Q: What surface does this antibody Fv cover on its target, a DUF5082 domain-containing protein from Bacillus?

The target sequence: MDYSGTLEKIHGVLSHKAQELEEQISRLERAKRDVEREQGLGIEEIRQILRPCLGEAWTGSRAADFDEARDEAHTAMYRIFNDDYERYIHKIDLKIFALDAEKGAVEAASWSADRADYLLEKGDEALDALHSTINGLKGWLK

The starting heavy and light chains: VH: QVQLVQSGAEVKKPGASVKVSCKAFGYTFTDYDMHWVRQAPGQGLEWVGWINPEYGLTNYAQKFQGRVTMTRDTSISTAYMELSRLRSDDTAVYYCARSEEKLSIFDIWGQGTMVTVSS VL: DIQMTQSPSSVSASVGDRVTIACRASESIRMQLNWYQQRPGKAPQLLIYAYKSLQSGVPSRFSGSGSGTDFTLTINSLQPEDFATYYCQQGFSGRWTFGGGTKLEIK

Predicted structure:
């Protein structure tokens, strides 16, 4: 077994995977910020729907019906921009959570690969431990 | 039902070794990583290390490197933790806990194994 | 390694109270913060993952919040069965660490 060559491949795979995961996380973080910005803009537009005040000159039953319909529309639109967007943001957060956990697993494997480098330097007295560690890391090879 | 069942309490003298077992039920043993976490009396939780049961890859907290060995027997769905050169401050309850592969969540825990190290 | 600092170390409260427990990471762990409940003589149980997501079967009086380095577990309307020790845990760095715990005592 070419332990040195196999270990070099393992380090390369782990480094590449870590970079891929961070890039995916960064893209999701940007997408999250864009969704949050759109949510904020939508809420501000909802606030402007409430701006018109009918005033004292318009006090009949038609004015009361308009105020009630406006309040119902405001409630419905606020629910959409507050609740639906929050659910979507939550899904993005759970994906980032999973990617960060996977990155943690890559870092754990990198610590084991670093230990294998050390065991390789120790020579024959560490050979059984080296073999075991590299076999444990083989799940990362294609 | 998913559960982890650990071996019974151990009393050891300083300098000895102890091996704790953790048998998995109700799920595919090799689909989840197995962690070991200890808790000294009246103290908090301390992570000891983990093993990937499929390939046998292990990773230990630096504090335990050189004294702990984690193994498994996939034919009986059992993980093991052996701690050597015991000292009195190794007295603790030792838990096994599974985590979904590549996740940081410990969703199922064993009942714990008390290891007492005394002269 | 990433250090996790919990405060307070203990708290006494009455049934029906609102209790808040804080957890601080020594560096950003993004959303990789989990909470566990440990009742006396029992193994820990997962309560909250991804800093705010409730594990299945956990009552809605529990909630989590925070981001990055500062996280909070809140219990609204404390119940007698909530007498336990609470631990935060990070899994961000590939080496898992726990906070020191917060013991919740019911008056």
């Amino acid at each position: 077994m070419d332990y040195s060559g196999t270990l070099e491949k393992i380090h390369g795979v782990l480094s590449h995977k870590a970079q891929e995961l961070e890039e995916q996380i960064s893209r999701l973080e940007r997408a999250k910020r864009d969704v949050e910005r759109e949510q904020g803009l939508g809420i501000e537009e909802i606030r402007q729907i409430l701006r018109p005040c009918l005033g004292e000159a318009w006090t009949g039953s038609r004015a009361a019906d308009f105020d009630e319909a406006r309040d119902e529309a405001h409630t419905a639109m606020y629910r959409i921009f507050n609740d639906d967007y929050e659910r979507y943001i939550h899904k993005i957060d759970l994906k980032i959570f999973a990617l960060d956990a996977e990155k943690g697993a890559v870092e754990a494997a990198s610590w084991s690969a670093d230990r294998a480098d050390y065991l390789l330097e120790k020579g024959d007295e560490a050979l059984d431990a080296l073999h075991s560690t590299i076999n444990g890391l083989k799940g990362w090879l294609k | 039902q998913v559960q982890l069942v650990q071996s019974g309490a151990e009393v050891k003298k300083p300098g000895a070794s102890v091996k704790v077992s953790c048998k998995a039920f109700g799920y595919t043993f090799t689909d989840y990583d197995m962690h070991w976490v200890r808790q000294a009396p009246g103290q908090g939780l301390e992570w000891v290390g983990w093993i990937n049961p499929e390939y046998g890859l292990t990773n230990y907290a630096q504090k335990f490197q050189g004294r702990v060995t984690m193994t498994r027997d996939t034919s009986i769905s059992t993980a093991y933790m052996e701690l050597s050169r015991l000292r009195s401050d190794d007295t603790a309850v030792y838990y096994c806990a599974r985590s979904e592969e590549k996740l940081s969540i410990f969703d199922i825990w064993g009942q714990g194994t008390m290891v007492t190290v005394s002269s | 390694d990433i250090q996790m600092t919990q405060s307070p170390s203990s708290v006494s409260a009455s049934v029906g109270d609102r209790v808040t427990i804080a957890c601080r990471a020594s560096e950003s762990i993004r959303m990789q913060l989990n909470w566990y409940q440990q009742r006396p003589g029992k193994a820990p149980q997962l309560l909250i993952y991804a800093y705010k997501s409730l594990q299945s079967g956990v009552p809605s009086r529990f909630s989590g919040s925070g981001s990055g380095t500062d996280f909070t577990l809140t219990i609204n309307s404390l119940q007698p069965e909530d007498f336990a020790t609470y631990y935060c845990q990070q899994g961000f760095s590939g080496r898992w660490t726990f906070g020191g715990g917060t013991k919740l005592e019911i008056k």

A: It covers a helical face where exposed hydrophobic side chains lie among acidic residues, beside a stretch rich in alanine and glycine. Light-chain loops sit around target Phe97 and Asp100, heavy-chain CDR-H3 also reaches Phe97, and CDR-H2 lies over target Ala108 and Gly136. Numbering runs sequentially along each chain. Every structure and outcome here is a computer prediction, with nothing measured in a lab.

Q: What happens with heavy-chain leucine 57 to tyrosine?

A: Predicted affinity falls. This CDR-H2 leucine rests on target Gly136 and Leu137, whereas tyrosine meets Gly139 and Trp140. Its neighbours rearrange too, with heavy-chain Trp50 leaving target Ala108. The larger ring seems to displace the loop, and the starting design remains the incumbent.

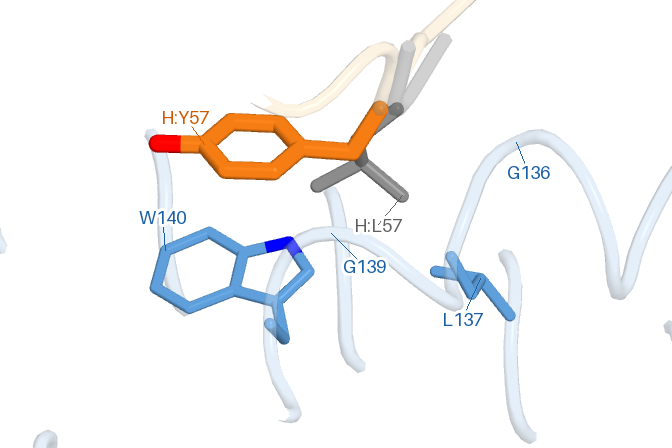
Heavy-chain leucine 57 to tyrosine, with the old side chain in gray overlaid on the new pose, the new one in orange, and target Gly136, Leu137, Gly139 and Trp140 in blue. Dashes in these pictures mark polar contacts in a single prediction; only those that persist from model to model count as bonds in the text.

Q: And light-chain serine 53 to threonine?

A: Predicted affinity rises, making this variant the incumbent. In CDR-L2, serine only grazes target His90 and Leu94, while threonine settles against His90. Its extra methyl group probably fills a little space while preserving the hydroxyl.

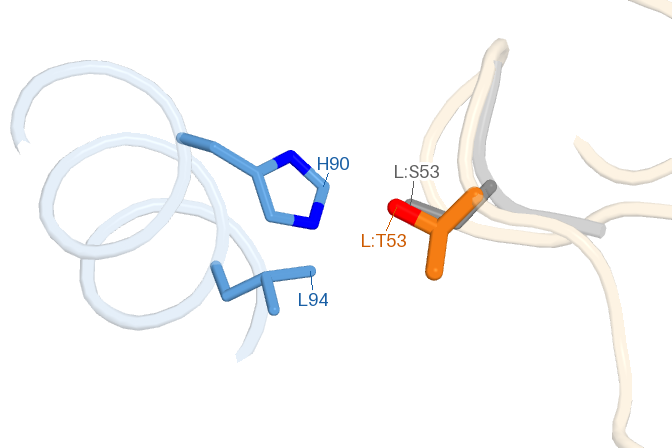
Light-chain serine 53 to threonine, beside target His90 and Leu94.

Q: What about light-chain glutamine 32 to arginine?

A: There is a steep fall in predicted affinity, so the incumbent stands. This CDR-L1 glutamine hydrogen-bonds to the backbone of target Phe97 and lies against Phe97 and Asp100. The arginine variant cannot be placed reliably, so no new contacts explain the result. The longer side chain may not fit these surroundings.

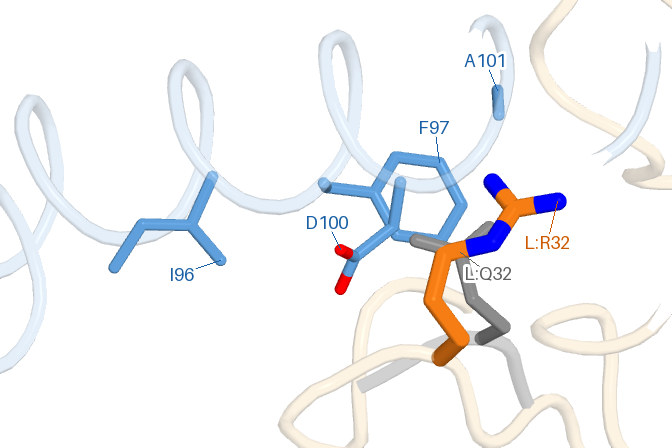
Light-chain glutamine 32 to arginine, with target Ile96, Phe97, Asp100 and Ala101.

Q: How does light-chain glycine 94 to glutamine fare?

A: Predicted affinity falls sharply, and glycine stays. It sits in CDR-L3, just brushing target Gly104, Glu107 and Ala108. With glutamine, no dependable binding arrangement emerges, perhaps because a long side chain crowds the helix.

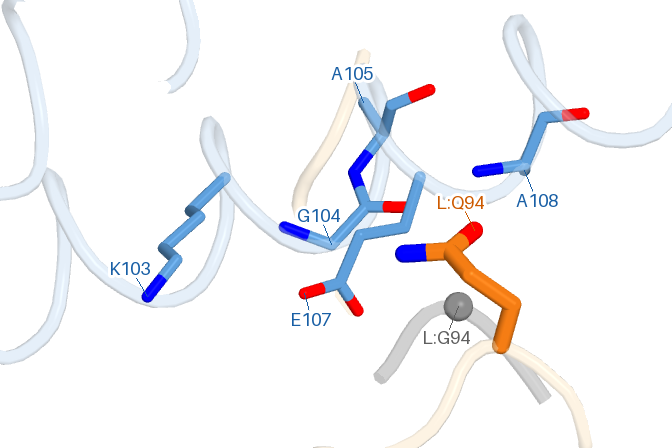
Light-chain glycine 94 to glutamine, overlaid on the earlier pose near target Gly104, Glu107 and Ala108.

Q: What does heavy-chain serine 104 to glycine do?

A: It leaves predicted affinity about level and is not adopted. The CDR-H3 serine skims target Ala101, while glycine makes no lasting contact. Heavy-chain Lys102 gains packing against target Ala105 and Trp140, but heavy-chain Leu103 leaves target Phe97, and light-chain Arg30 loses its salt bridge to target Glu22. These shifts may cancel out.

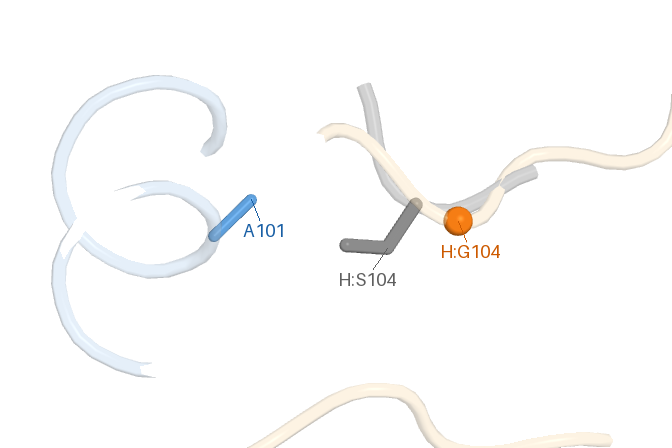
Heavy-chain serine 104 to glycine, near target Ala101.

Q: And light-chain glycine 94 to histidine?

A: Predicted affinity falls far below the incumbent's, so the edit is dropped. Where glycine hardly meets the helix, histidine presses on target Gly104, Ala105 and Ala108 and hydrogen-bonds to the Ala105 backbone. Light-chain Arg30 loses its salt bridge to target Glu22. The added contacts do not explain the fall, though accommodating the ring may strain the fit.

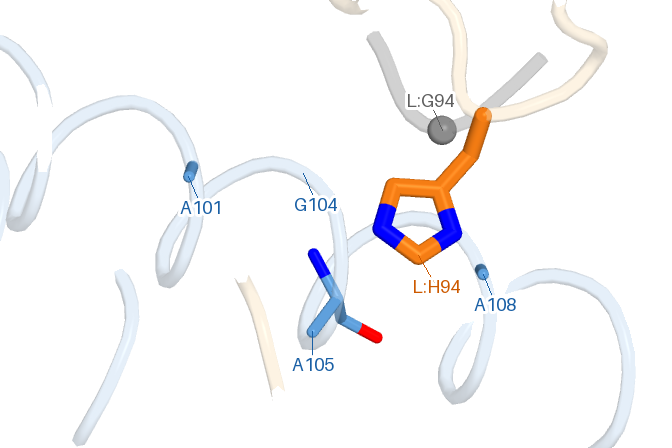
Light-chain glycine 94 to histidine, with target Gly104, Ala105 and Ala108.

Q: What comes of light-chain arginine 30 to glutamine?

A: A large fall in predicted affinity, leaving arginine in place. From CDR-L1 it forms salt bridges with target Glu22 and Asp100, despite the nearby positive charge of target Lys103. The glutamine variant has no trustworthy pose, suggesting that attraction to the acids outweighs that repulsion.

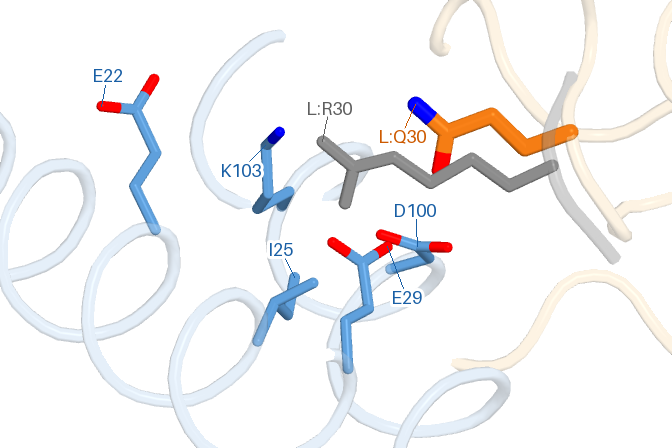
Light-chain arginine 30 to glutamine, among target Glu22, Glu29, Asp100 and Lys103.

Q: What about light-chain glycine 94 to aspartate?

A: Predicted affinity falls heavily, and the incumbent holds. Glycine's light touch on the helix gives way to a complex that cannot be modelled with confidence. Repulsion from target Glu107 could contribute, but limited room better accounts for glutamine, histidine and aspartate together.

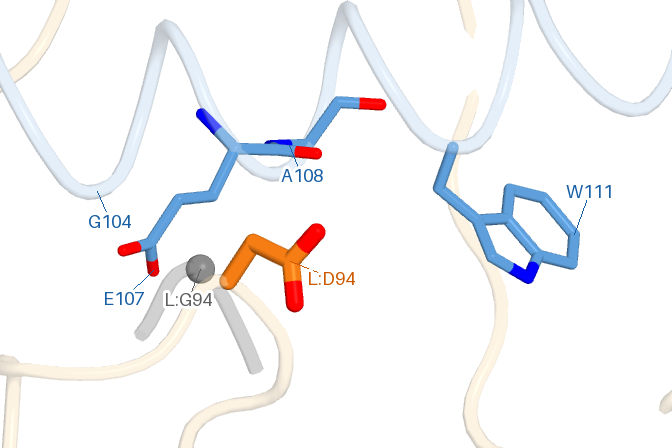
Light-chain glycine 94 to aspartate, overlaid on the earlier pose beside target Gly104, Glu107, Ala108 and Trp111.

Q: How does light-chain methionine 31 to valine fare?

A: Predicted affinity rises, and valine joins the incumbent. Methionine in this CDR-L1 position lies against target Asp93 and Ile96; valine contacts Ile96 and Phe97. Light-chain Tyr51 now packs against and hydrogen-bonds to target Asp93, and light-chain Arg30 meets target Ile25. A compact, branched side chain plausibly lets its neighbours settle closer.

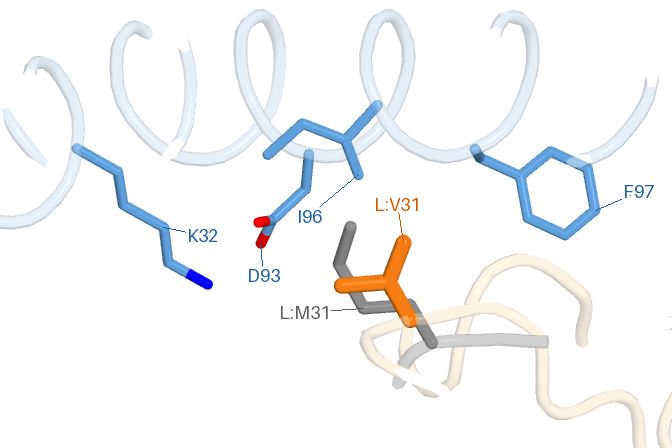
Light-chain methionine 31 to valine, with target Asp93, Ile96 and Phe97.

Q: What does light-chain glutamine 32 to arginine do on this incumbent?

A: Here predicted affinity rises, and the edit is carried forward. Arginine keeps glutamine's hydrogen bond to the target Phe97 backbone and its packing against Phe97 and Asp100, and extends to Ala101. Heavy-chain Asn59 gains contact with target Ala108, and the light-chain Gly94 backbone hydrogen-bonds to target Glu107. Only light-chain Val31 distinguishes this variant from the earlier arginine one, so the benefit depends on that neighbour, perhaps because valine leaves more room.

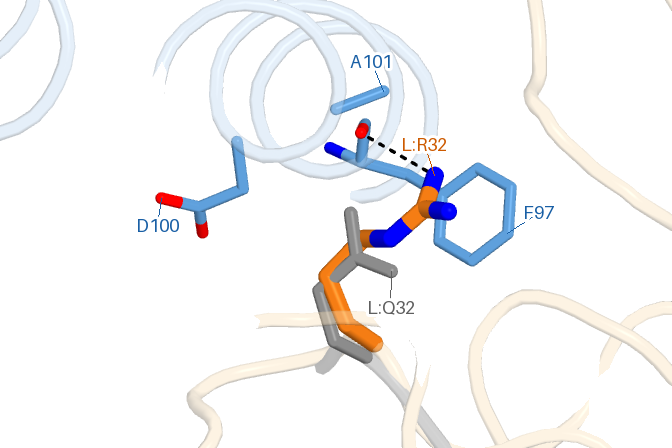
Light-chain glutamine 32 to arginine, beside target Phe97, Asp100 and Ala101.

Q: And heavy-chain serine 104 to glycine on this incumbent?

A: Predicted affinity falls, so serine stays. Glycine again gives up the faint contact with target Ala101. Heavy-chain Lys102 gains a salt bridge to target Glu102, but light-chain Arg32 and Gly94 lose their hydrogen bonds to the target, and light-chain Tyr49 leaves target Phe97. A more flexible loop may cost more now that it can disturb this arrangement.

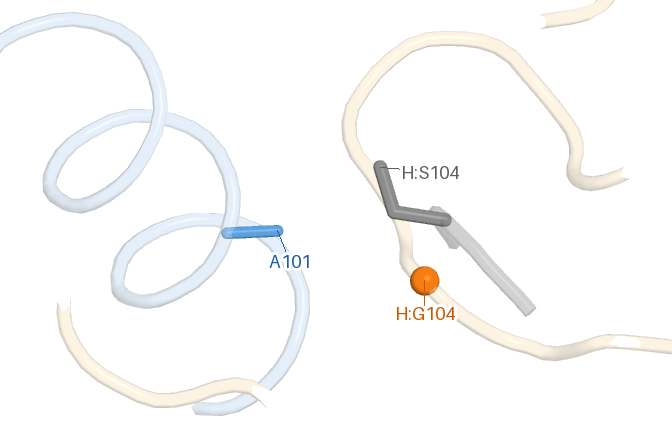
Heavy-chain serine 104 to glycine, with target Ala101.

Q: What happens with heavy-chain tyrosine 55 to proline?

A: The variant is set aside with a fall in predicted affinity. The CDR-H2 tyrosine covers target Gly136 and Gly139, while proline reaches only Gly136, although the heavy-chain Thr58 backbone gains a hydrogen bond to target Ser112. Glycines leave a flat patch on a helix, which probably suits a broad aromatic ring.

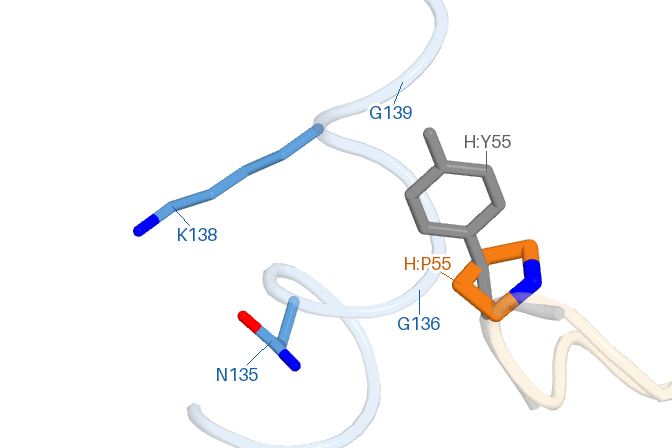
Heavy-chain tyrosine 55 to proline, near target Gly136 and Gly139.

Q: What about light-chain tyrosine 49 to arginine?

A: Predicted affinity falls steeply, and tyrosine is retained. Although a framework residue, it rests against target Phe97. The arginine variant's placement is uncertain, but putting a charge into this hydrophobic cluster is a likely cause.

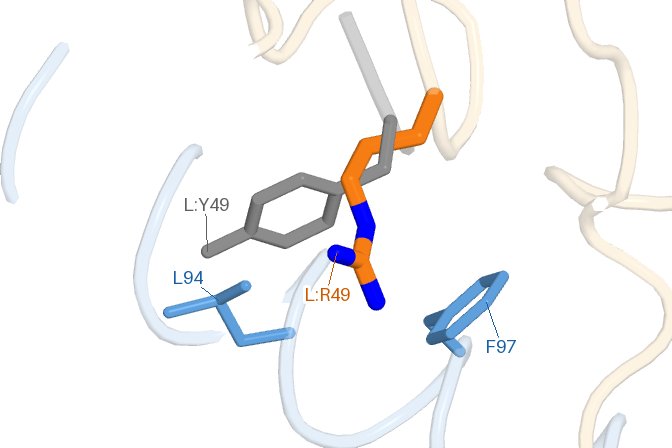
Light-chain tyrosine 49 to arginine, beside target Leu94 and Phe97.

Q: And light-chain glycine 94 to serine?

A: Predicted affinity is essentially unchanged, so the incumbent keeps glycine. Serine preserves the backbone hydrogen bond to target Glu107 and adds packing against Glu107 and Ala108, while light-chain Arg95 loses target Trp111. A very small side chain apparently fits, without net benefit.

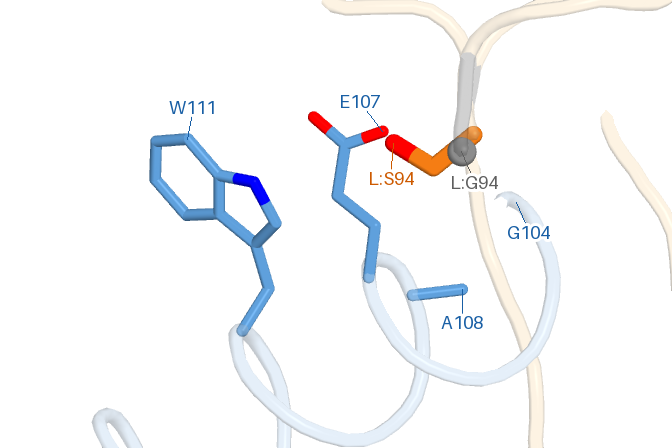
Light-chain glycine 94 to serine, with target Gly104, Glu107, Ala108 and Trp111.

Q: How does light-chain arginine 30 to asparagine fare?

A: Predicted affinity falls, and arginine remains. It lies along target Ile25 and Glu29 and forms a salt bridge with Asp100, whereas asparagine offers only a hydrogen bond to Glu29. Light-chain Gly94 also loses its bond to target Glu107. Together with the glutamine variant, this suggests a need for reach and positive charge.

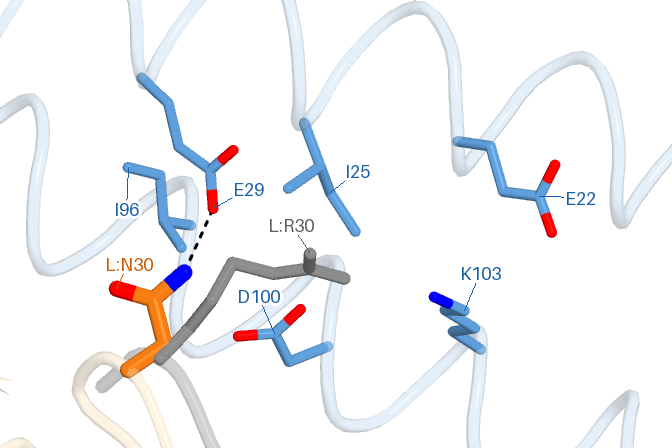
Light-chain arginine 30 to asparagine, among target Ile25, Glu29, Asp100 and Lys103.

Q: Which design is best overall?

A: The one combining light-chain serine 53 to threonine, methionine 31 to valine and glutamine 32 to arginine. Its predicted affinity is far above the starting design's, and its interface is modelled with confidence.

Its sequences: VH: QVQLVQSGAEVKKPGASVKVSCKAFGYTFTDYDMHWVRQAPGQGLEWVGWINPEYGLTNYAQKFQGRVTMTRDTSISTAYMELSRLRSDDTAVYYCARSEEKLSIFDIWGQGTMVTVSS VL: DIQMTQSPSSVSASVGDRVTIACRASESIRVRLNWYQQRPGKAPQLLIYAYKTLQSGVPSRFSGSGSGTDFTLTINSLQPEDFATYYCQQGFSGRWTFGGGTKLEIK

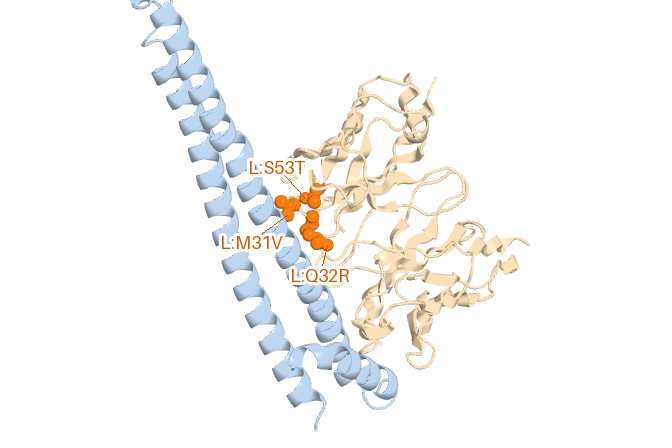
The whole final complex, with the target pale blue, the binder pale orange, and light-chain Val31, Arg32 and Thr53 as orange spheres.

Q: What does this target want from a binder?

A: The predictions favor enclosing target Phe97 with hydrophobic side chains, including light-chain Val31 and Tyr49 and heavy-chain Leu103 and Ile105. Around target Asp100 they favor long, positive side chains: light-chain Arg30, and Arg32 when Val31 accompanies it. Light-chain Thr53 suits target His90, while heavy-chain Tyr55 and Leu57 suit the flat patch around target Gly136.

They favor keeping light-chain position 94 as small as glycine or serine, and retaining heavy-chain Ser104. They argue against neutralizing light-chain Arg30, putting arginine at light-chain position 49, or trading heavy-chain Tyr55 for proline or Leu57 for tyrosine. Extra contacts alone do not ensure higher predicted affinity, and an edit's effect can reverse when its neighbour changes.